# Design review: a minibinder for a RusA-like resolvase

The binder covers the edge of a β-sheet on a RusA-like resolvase, together with the adjoining sheet face, where hydrophobic side chains lie beside charged ones. A binder strand pairs with the target's N-terminal strand, a helix lies across the face, and the loop between them follows the rim. All structures here are predicted, and each outcome comes from comparing computed interfaces, not from measurement.

Target sequence: MIVMQKFVVPGEPVSKARHRVGRRNGRIVTYSDPKMVAAEKAVAAAYRKAAVPGPPLDVPVMLLARFYCETRRRKDLDNLLKLVSDALNGVAYVDDAQVEKIAAEVHRGDPNPRSEVWVIPLADPEPNAEEAAAA

Starting binder: MEEKIKEIKELLKKGFKTPIEYALAFATIISILVDDPTDSNIRVIVKGDKIKAITSKGDINFYDIKKKKLKIKSKDKEYAKNVKKAVKLMEEYQ

Predicted starting complex, target first:
Amino acid sequence: MIVMQKFVVPGEPVSKARHRVGRRNGRIVTYSDPKMVAAEKAVAAAYRKAAVPGPPLDVPVMLLARFYCETRRRKDLDNLLKLVSDALNGVAYVDDAQVEKIAAEVHRGDPNPRSEVWVIPLADPEPNAEEAAAA
Amino acid sequence: MEEKIKEIKELLKKGFKTPIEYALAFATIISILVDDPTDSNIRVIVKGDKIKAITSKGDINFYDIKKKKLKIKSKDKEYAKNVKKAVKLMEEYQ
């Protein structure tokens, strides 16, 4: 028995850009962007709200994402996806190496900014599937 | 509805053969037809050739892949009508 979950993350999709060495008041700063950290937490929280409580999936998964951006400014789809994928690591799945299939789209100029995400097991995670069905 | 049907057709062109792929196609149709950008969480349970999709609005949609039978438990009659129409389309793309 396989349980697939779609969940929605409200708000303008946030991208996880490459590491940059920045400056703050003349100092070099290598910390994570607070906006990225908050966005990752929002993804994890939205998944936990929608999903049946339980341990992360330990089977191969497919990750499917549709990003709806209000801005028409170009945001790279791979960076949008990376934020979601990283946020779900240790949350939806044990290790992001389990993500064996990916499909993603970005839509710009949408009045309802959000990310629509599916987590799809590609094999039967028998114990978790029984618990999800009982819920 | 005409725009939603066009969107569904584009998604169905990707093809689907396995029960997981059927479940994804079915669930994607339901997601499009719920059309609530603020809360459209969907849980889909696949057991053999039987699919159960539960929306955050409490709609429960059953599809038997082998028998090609659809059952819908919903208070929203227009939604149910649209799901029936879209599932017939899904079966044509088989």

Each mutant makes one change to the working design, the best binder so far, and is compared with it.

## 1. E7M

Binder E7, in the first helix, forms a salt bridge with target R66. With methionine, predicted affinity decreases. M7 finds no lasting contact, and losing the charge pair is the likely cost.

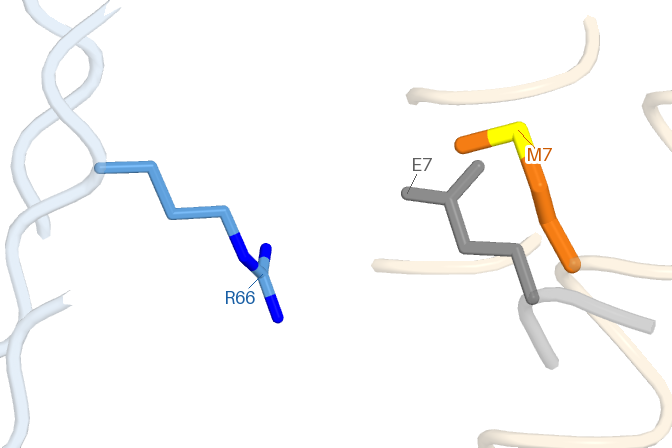
E7M beside target R66, with the old side chain gray, the new one orange and target residues blue. Dashes in these pictures mark polar contacts in a single prediction; the text goes by what most predictions agree on, which may be fewer bonds.

## 2. E7P

Proline replaces the same glutamate, the partner of target R66. Predicted binding is reduced. The salt bridge again disappears, and proline may also distort the helix. Binder R43 gains a hydrogen bond to target Q5, but binder L24 loses target M4 and L64, and binder N41 loses target F7.

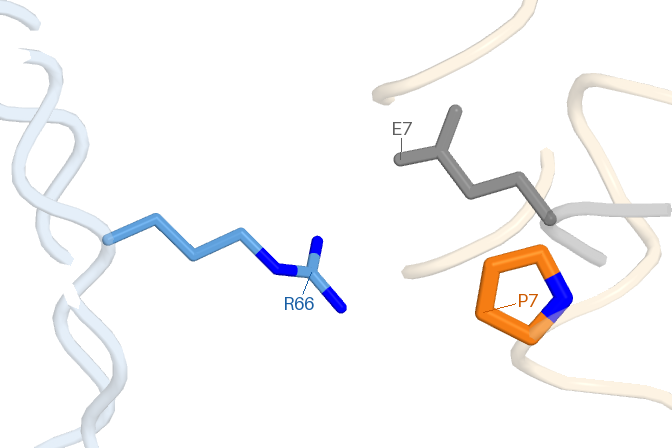
E7P beside target R66.

## 3. L24M

Binder L24, in the second helix, sits among target M4, L64, W118 and I120. Methionine leaves predicted binding essentially unchanged and is not adopted. It reaches all of these except L64, suggesting that a flexible hydrophobic side chain of similar size can stand in for leucine.

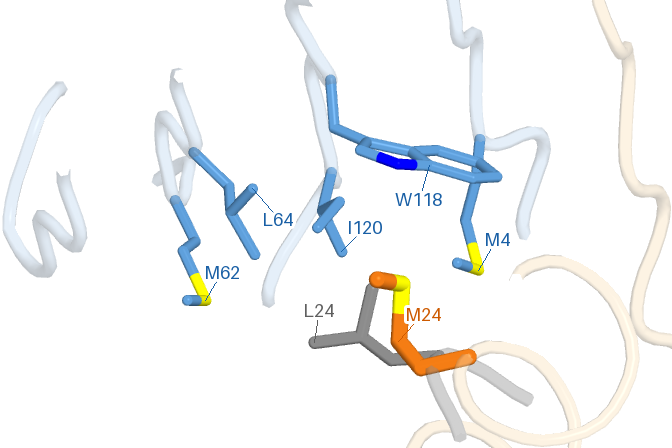
L24M with target M4, M62, L64, W118 and I120.

## 4. L11Y

Binder L11, in the first helix, only grazes target R66. Tyrosine is expected to make little difference, so leucine stays. Y11 is just as marginal, probably too peripheral to use its ring. Elsewhere, packing lapses between binder S31 and target K6, and between binder K47 and target M1.

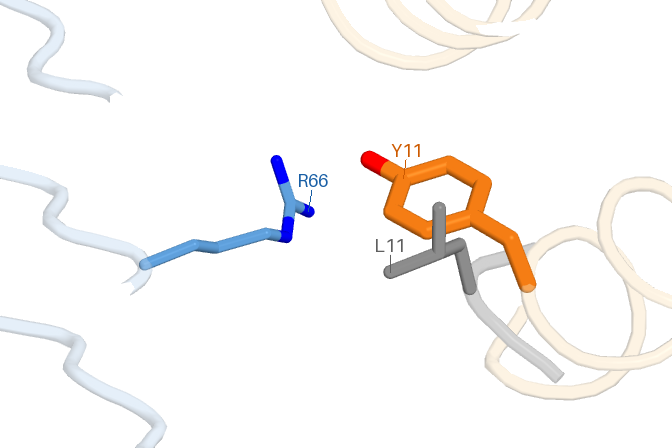
L11Y near target R66.

## 5. S40R

Binder loop residue S40 hydrogen-bonds to target K6 through both backbone and side chain. Arginine is expected to hurt. It forms a salt bridge with target E116, but approaches the positive target R114 and gives up the bonds to K6. Repulsion and the lost backbone bond plausibly outweigh the new pairing.

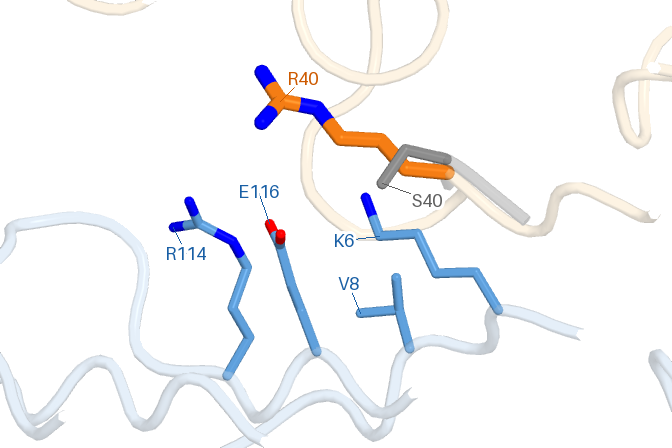
S40R with target K6, V8, R114 and E116.

## 6. L24G

This change removes the binder side chain that rests on target M4, L64, W118 and I120. Predicted affinity decreases. G24 keeps only a faint contact with M4, presumably leaving the hydrophobic patch poorly covered.

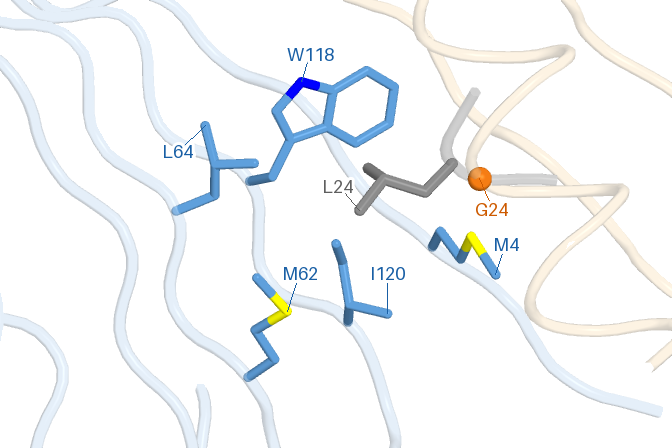
L24G with target M4, M62, L64, W118 and I120.

## 7. T38L

Binder T38 lies in the loop without a consistent target contact. With leucine, predicted binding is improved, and T38L enters the working design. L38 lies against target P10 and R114, so it probably helps by burying more nonpolar surface at the rim. Binder I20 also gains target M4, while binder L24 and S31 lose packing against target L64 and K6, respectively.

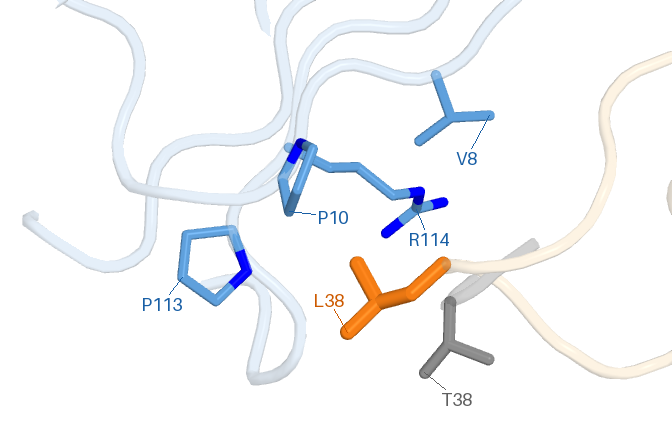
T38L with target V8, P10, P113 and R114.

## 8. L24I

Binder L24 now contacts target M4, W118 and I120. Its isomer, isoleucine, reduces predicted binding. I24 retains only I120, although binder I45 picks up target A133. Branching next to the backbone seems to give the side chain a poorer reach across the patch.

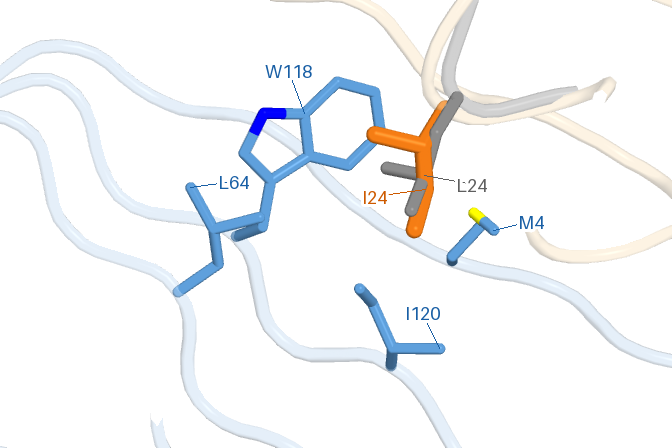
L24I with target M4, L64, W118 and I120.

## 9. P37R

Binder loop residue P37 nestles against target N112 and R114. Predicted affinity decreases with arginine. That packing gives way to a positive charge near R114, which likely repels it, and the loop may also miss proline's rigidity. Binder S31 regains packing with target K6, while binder I20 loses target M4.

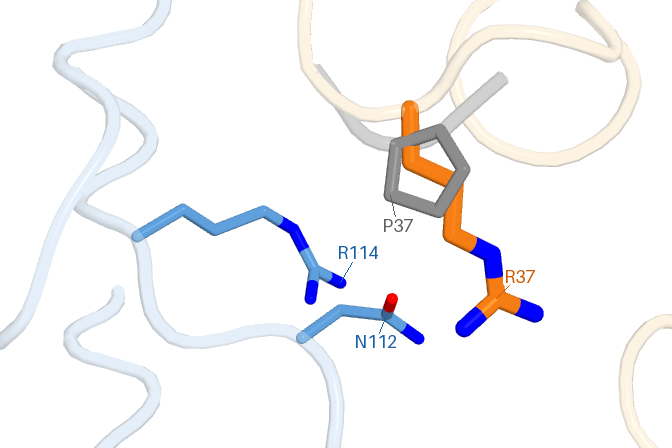
P37R with target N112 and R114.

## 10. N41I

Binder N41, just before the strand, touches target F7 and A50 and hydrogen-bonds to the backbone of target V8. With isoleucine, predicted binding is greatly reduced. The mutant cannot be placed reliably on the target, so its contacts are unknown. One plausible cause is that isoleucine's side chain cannot supply the hydrogen bond.

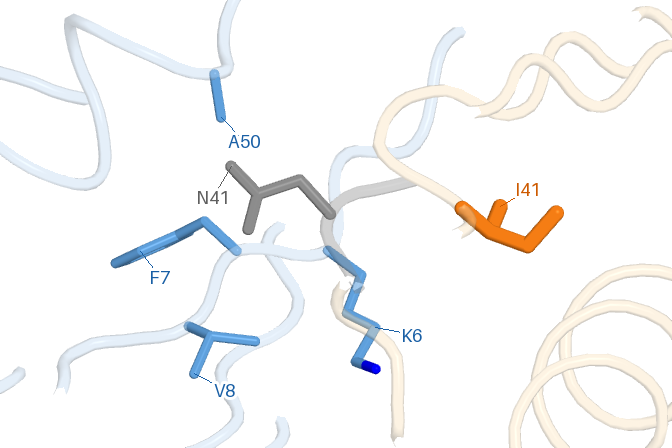
N41I laid onto the earlier design's pose, with target K6, F7, V8 and A50.

## 11. A27G

Binder A27, in the second helix, rests on target W118. Glycine is expected to help, and A27G joins the working design. G27 hardly reaches W118, but binder P37 gains a backbone hydrogen bond to target R114, and binder S31 and I45 gain packing with target K6 and V3. Binder L24 loses target M4, and binder L38 loses target P10. Removing the methyl group may let the helix resettle, though these mixed shifts offer no clear explanation.

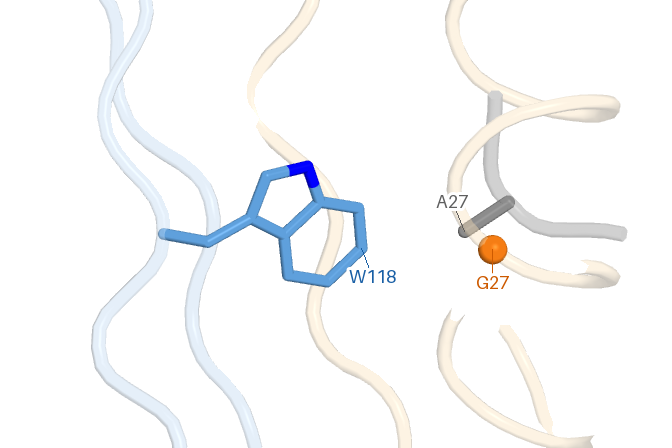
A27G beside target W118.

## 12. L24R

Arginine replaces binder L24, which at this stage contacts target L64, W118 and I120. Predicted affinity decreases sharply. No dependable bound arrangement emerges, probably because burying a charge in this hydrophobic patch is costly.

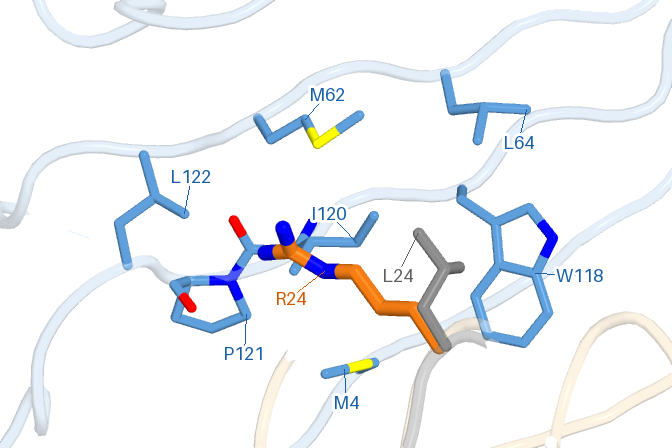
L24R laid onto the earlier design's pose, with target residues including M4, L64, W118 and I120.

## 13. S40G

Glycine replaces binder S40, whose hydroxyl and backbone both bond to target K6. Predicted binding is about the same, and serine stays. G40 keeps the backbone bond, suggesting that the hydroxyl is dispensable. Target R114 loses its hydrogen bond with binder P37 and its packing with binder L38, and a salt bridge between binder K14 and target E105 disappears, all at little apparent net cost.

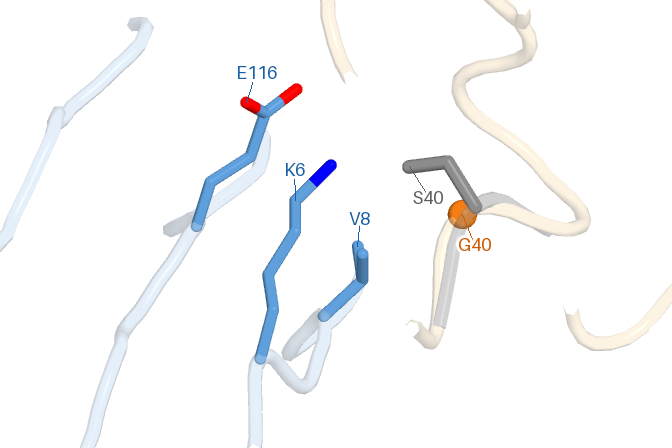
S40G with target K6, V8 and E116.

## 14. L24D

Aspartate takes the place of binder L24 against target L64, W118 and I120. The change is expected to hurt badly. The binder's position becomes uncertain. A short, charged side chain likely covers little of the patch and sheds water without a compensating partner.

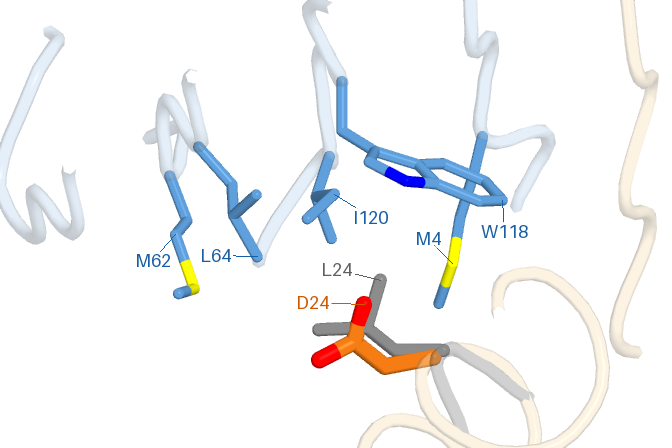
L24D laid onto the earlier design's pose, with target M4, M62, L64, W118 and I120.

## 15. T28Q

Binder T28, in the second helix, only brushes target R66 and W118. Predicted affinity increases with glutamine, and T28Q is carried forward. Q28 hydrogen-bonds to R66 and lies against W118, while binder L24 gains target M4 and M62. A longer side chain with a polar tip appears to suit this border between aromatic and charged surface.

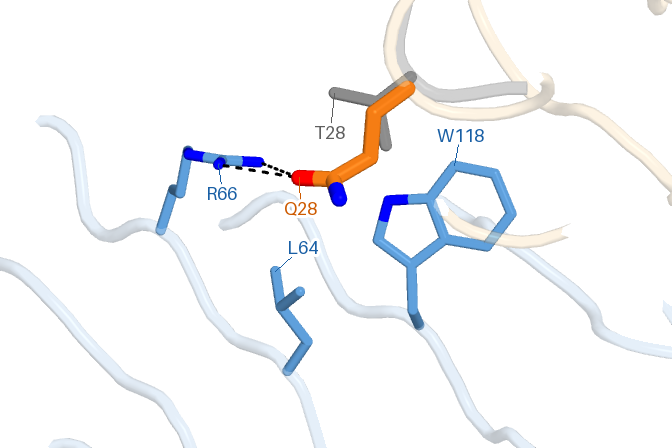
T28Q with target L64, R66 and W118.

## 16. V44I

Binder strand residue V44 pairs its backbone with target M4 and touches target W118. Isoleucine reduces predicted binding. I44 keeps both interactions, but binder V46 loses its packing with target I2. The extra bulk may nudge the strand, outweighing any relief as binder K14 moves away from the like-charged target R66.

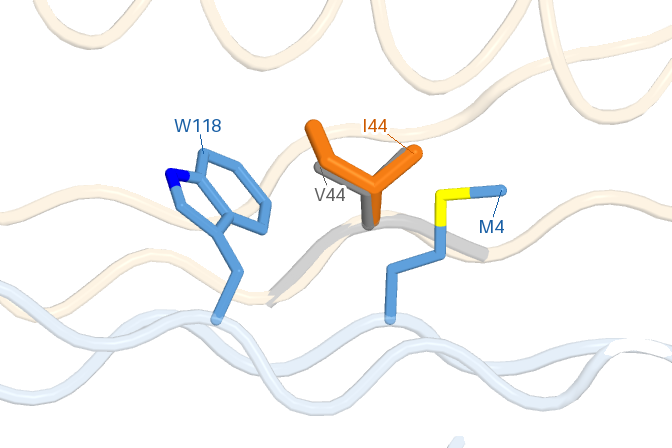
V44I with target M4 and W118.

## The resulting design

The best design combines T38L, A27G and T28Q. Its predicted binding is greatly improved over the start, and its interface is modelled with confidence.

Final binder: MEEKIKEIKELLKKGFKTPIEYALAFGQIISILVDDPLDSNIRVIVKGDKIKAITSKGDINFYDIKKKKLKIKSKDKEYAKNVKKAVKLMEEYQ

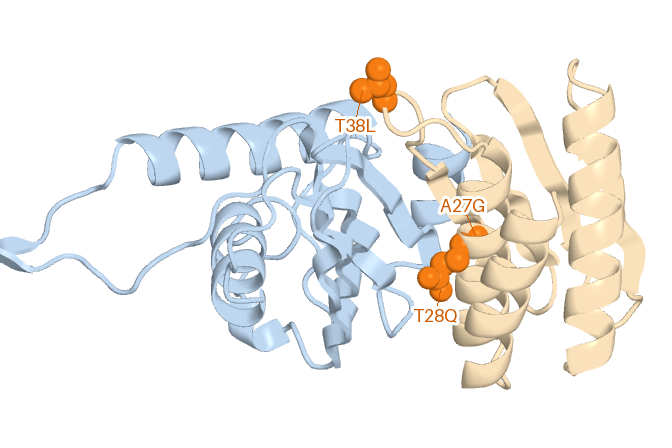
The final complex, with the target pale blue, the binder pale orange and side chains that differ from the start as orange spheres.

## What this target wants

The predictions favor a binder strand whose I42, V44 and V46 pair with the backbone of target K6, M4 and I2, with valine preferred to isoleucine at 44. In the preceding binder loop, they favor P37, the hydrogen-bonding N41, and a small residue at 40 that preserves the backbone bond to target K6. Leucine is preferred to threonine at 38, although its rim contacts do not persist in the final model.

On the sheet face, they favor leucine or methionine at binder position 24, covering the patch around target W118 and I120. Nearby, they prefer glycine at binder position 27, glutamine at 28 to reach target R66 and W118, and glutamate at 7, though its initial salt bridge is absent from the final model.

The predictions argue most strongly against a charge at binder position 24 or isoleucine at 41. They also disfavor glycine or isoleucine at 24, and arginine at 37 or 40, close to target R114.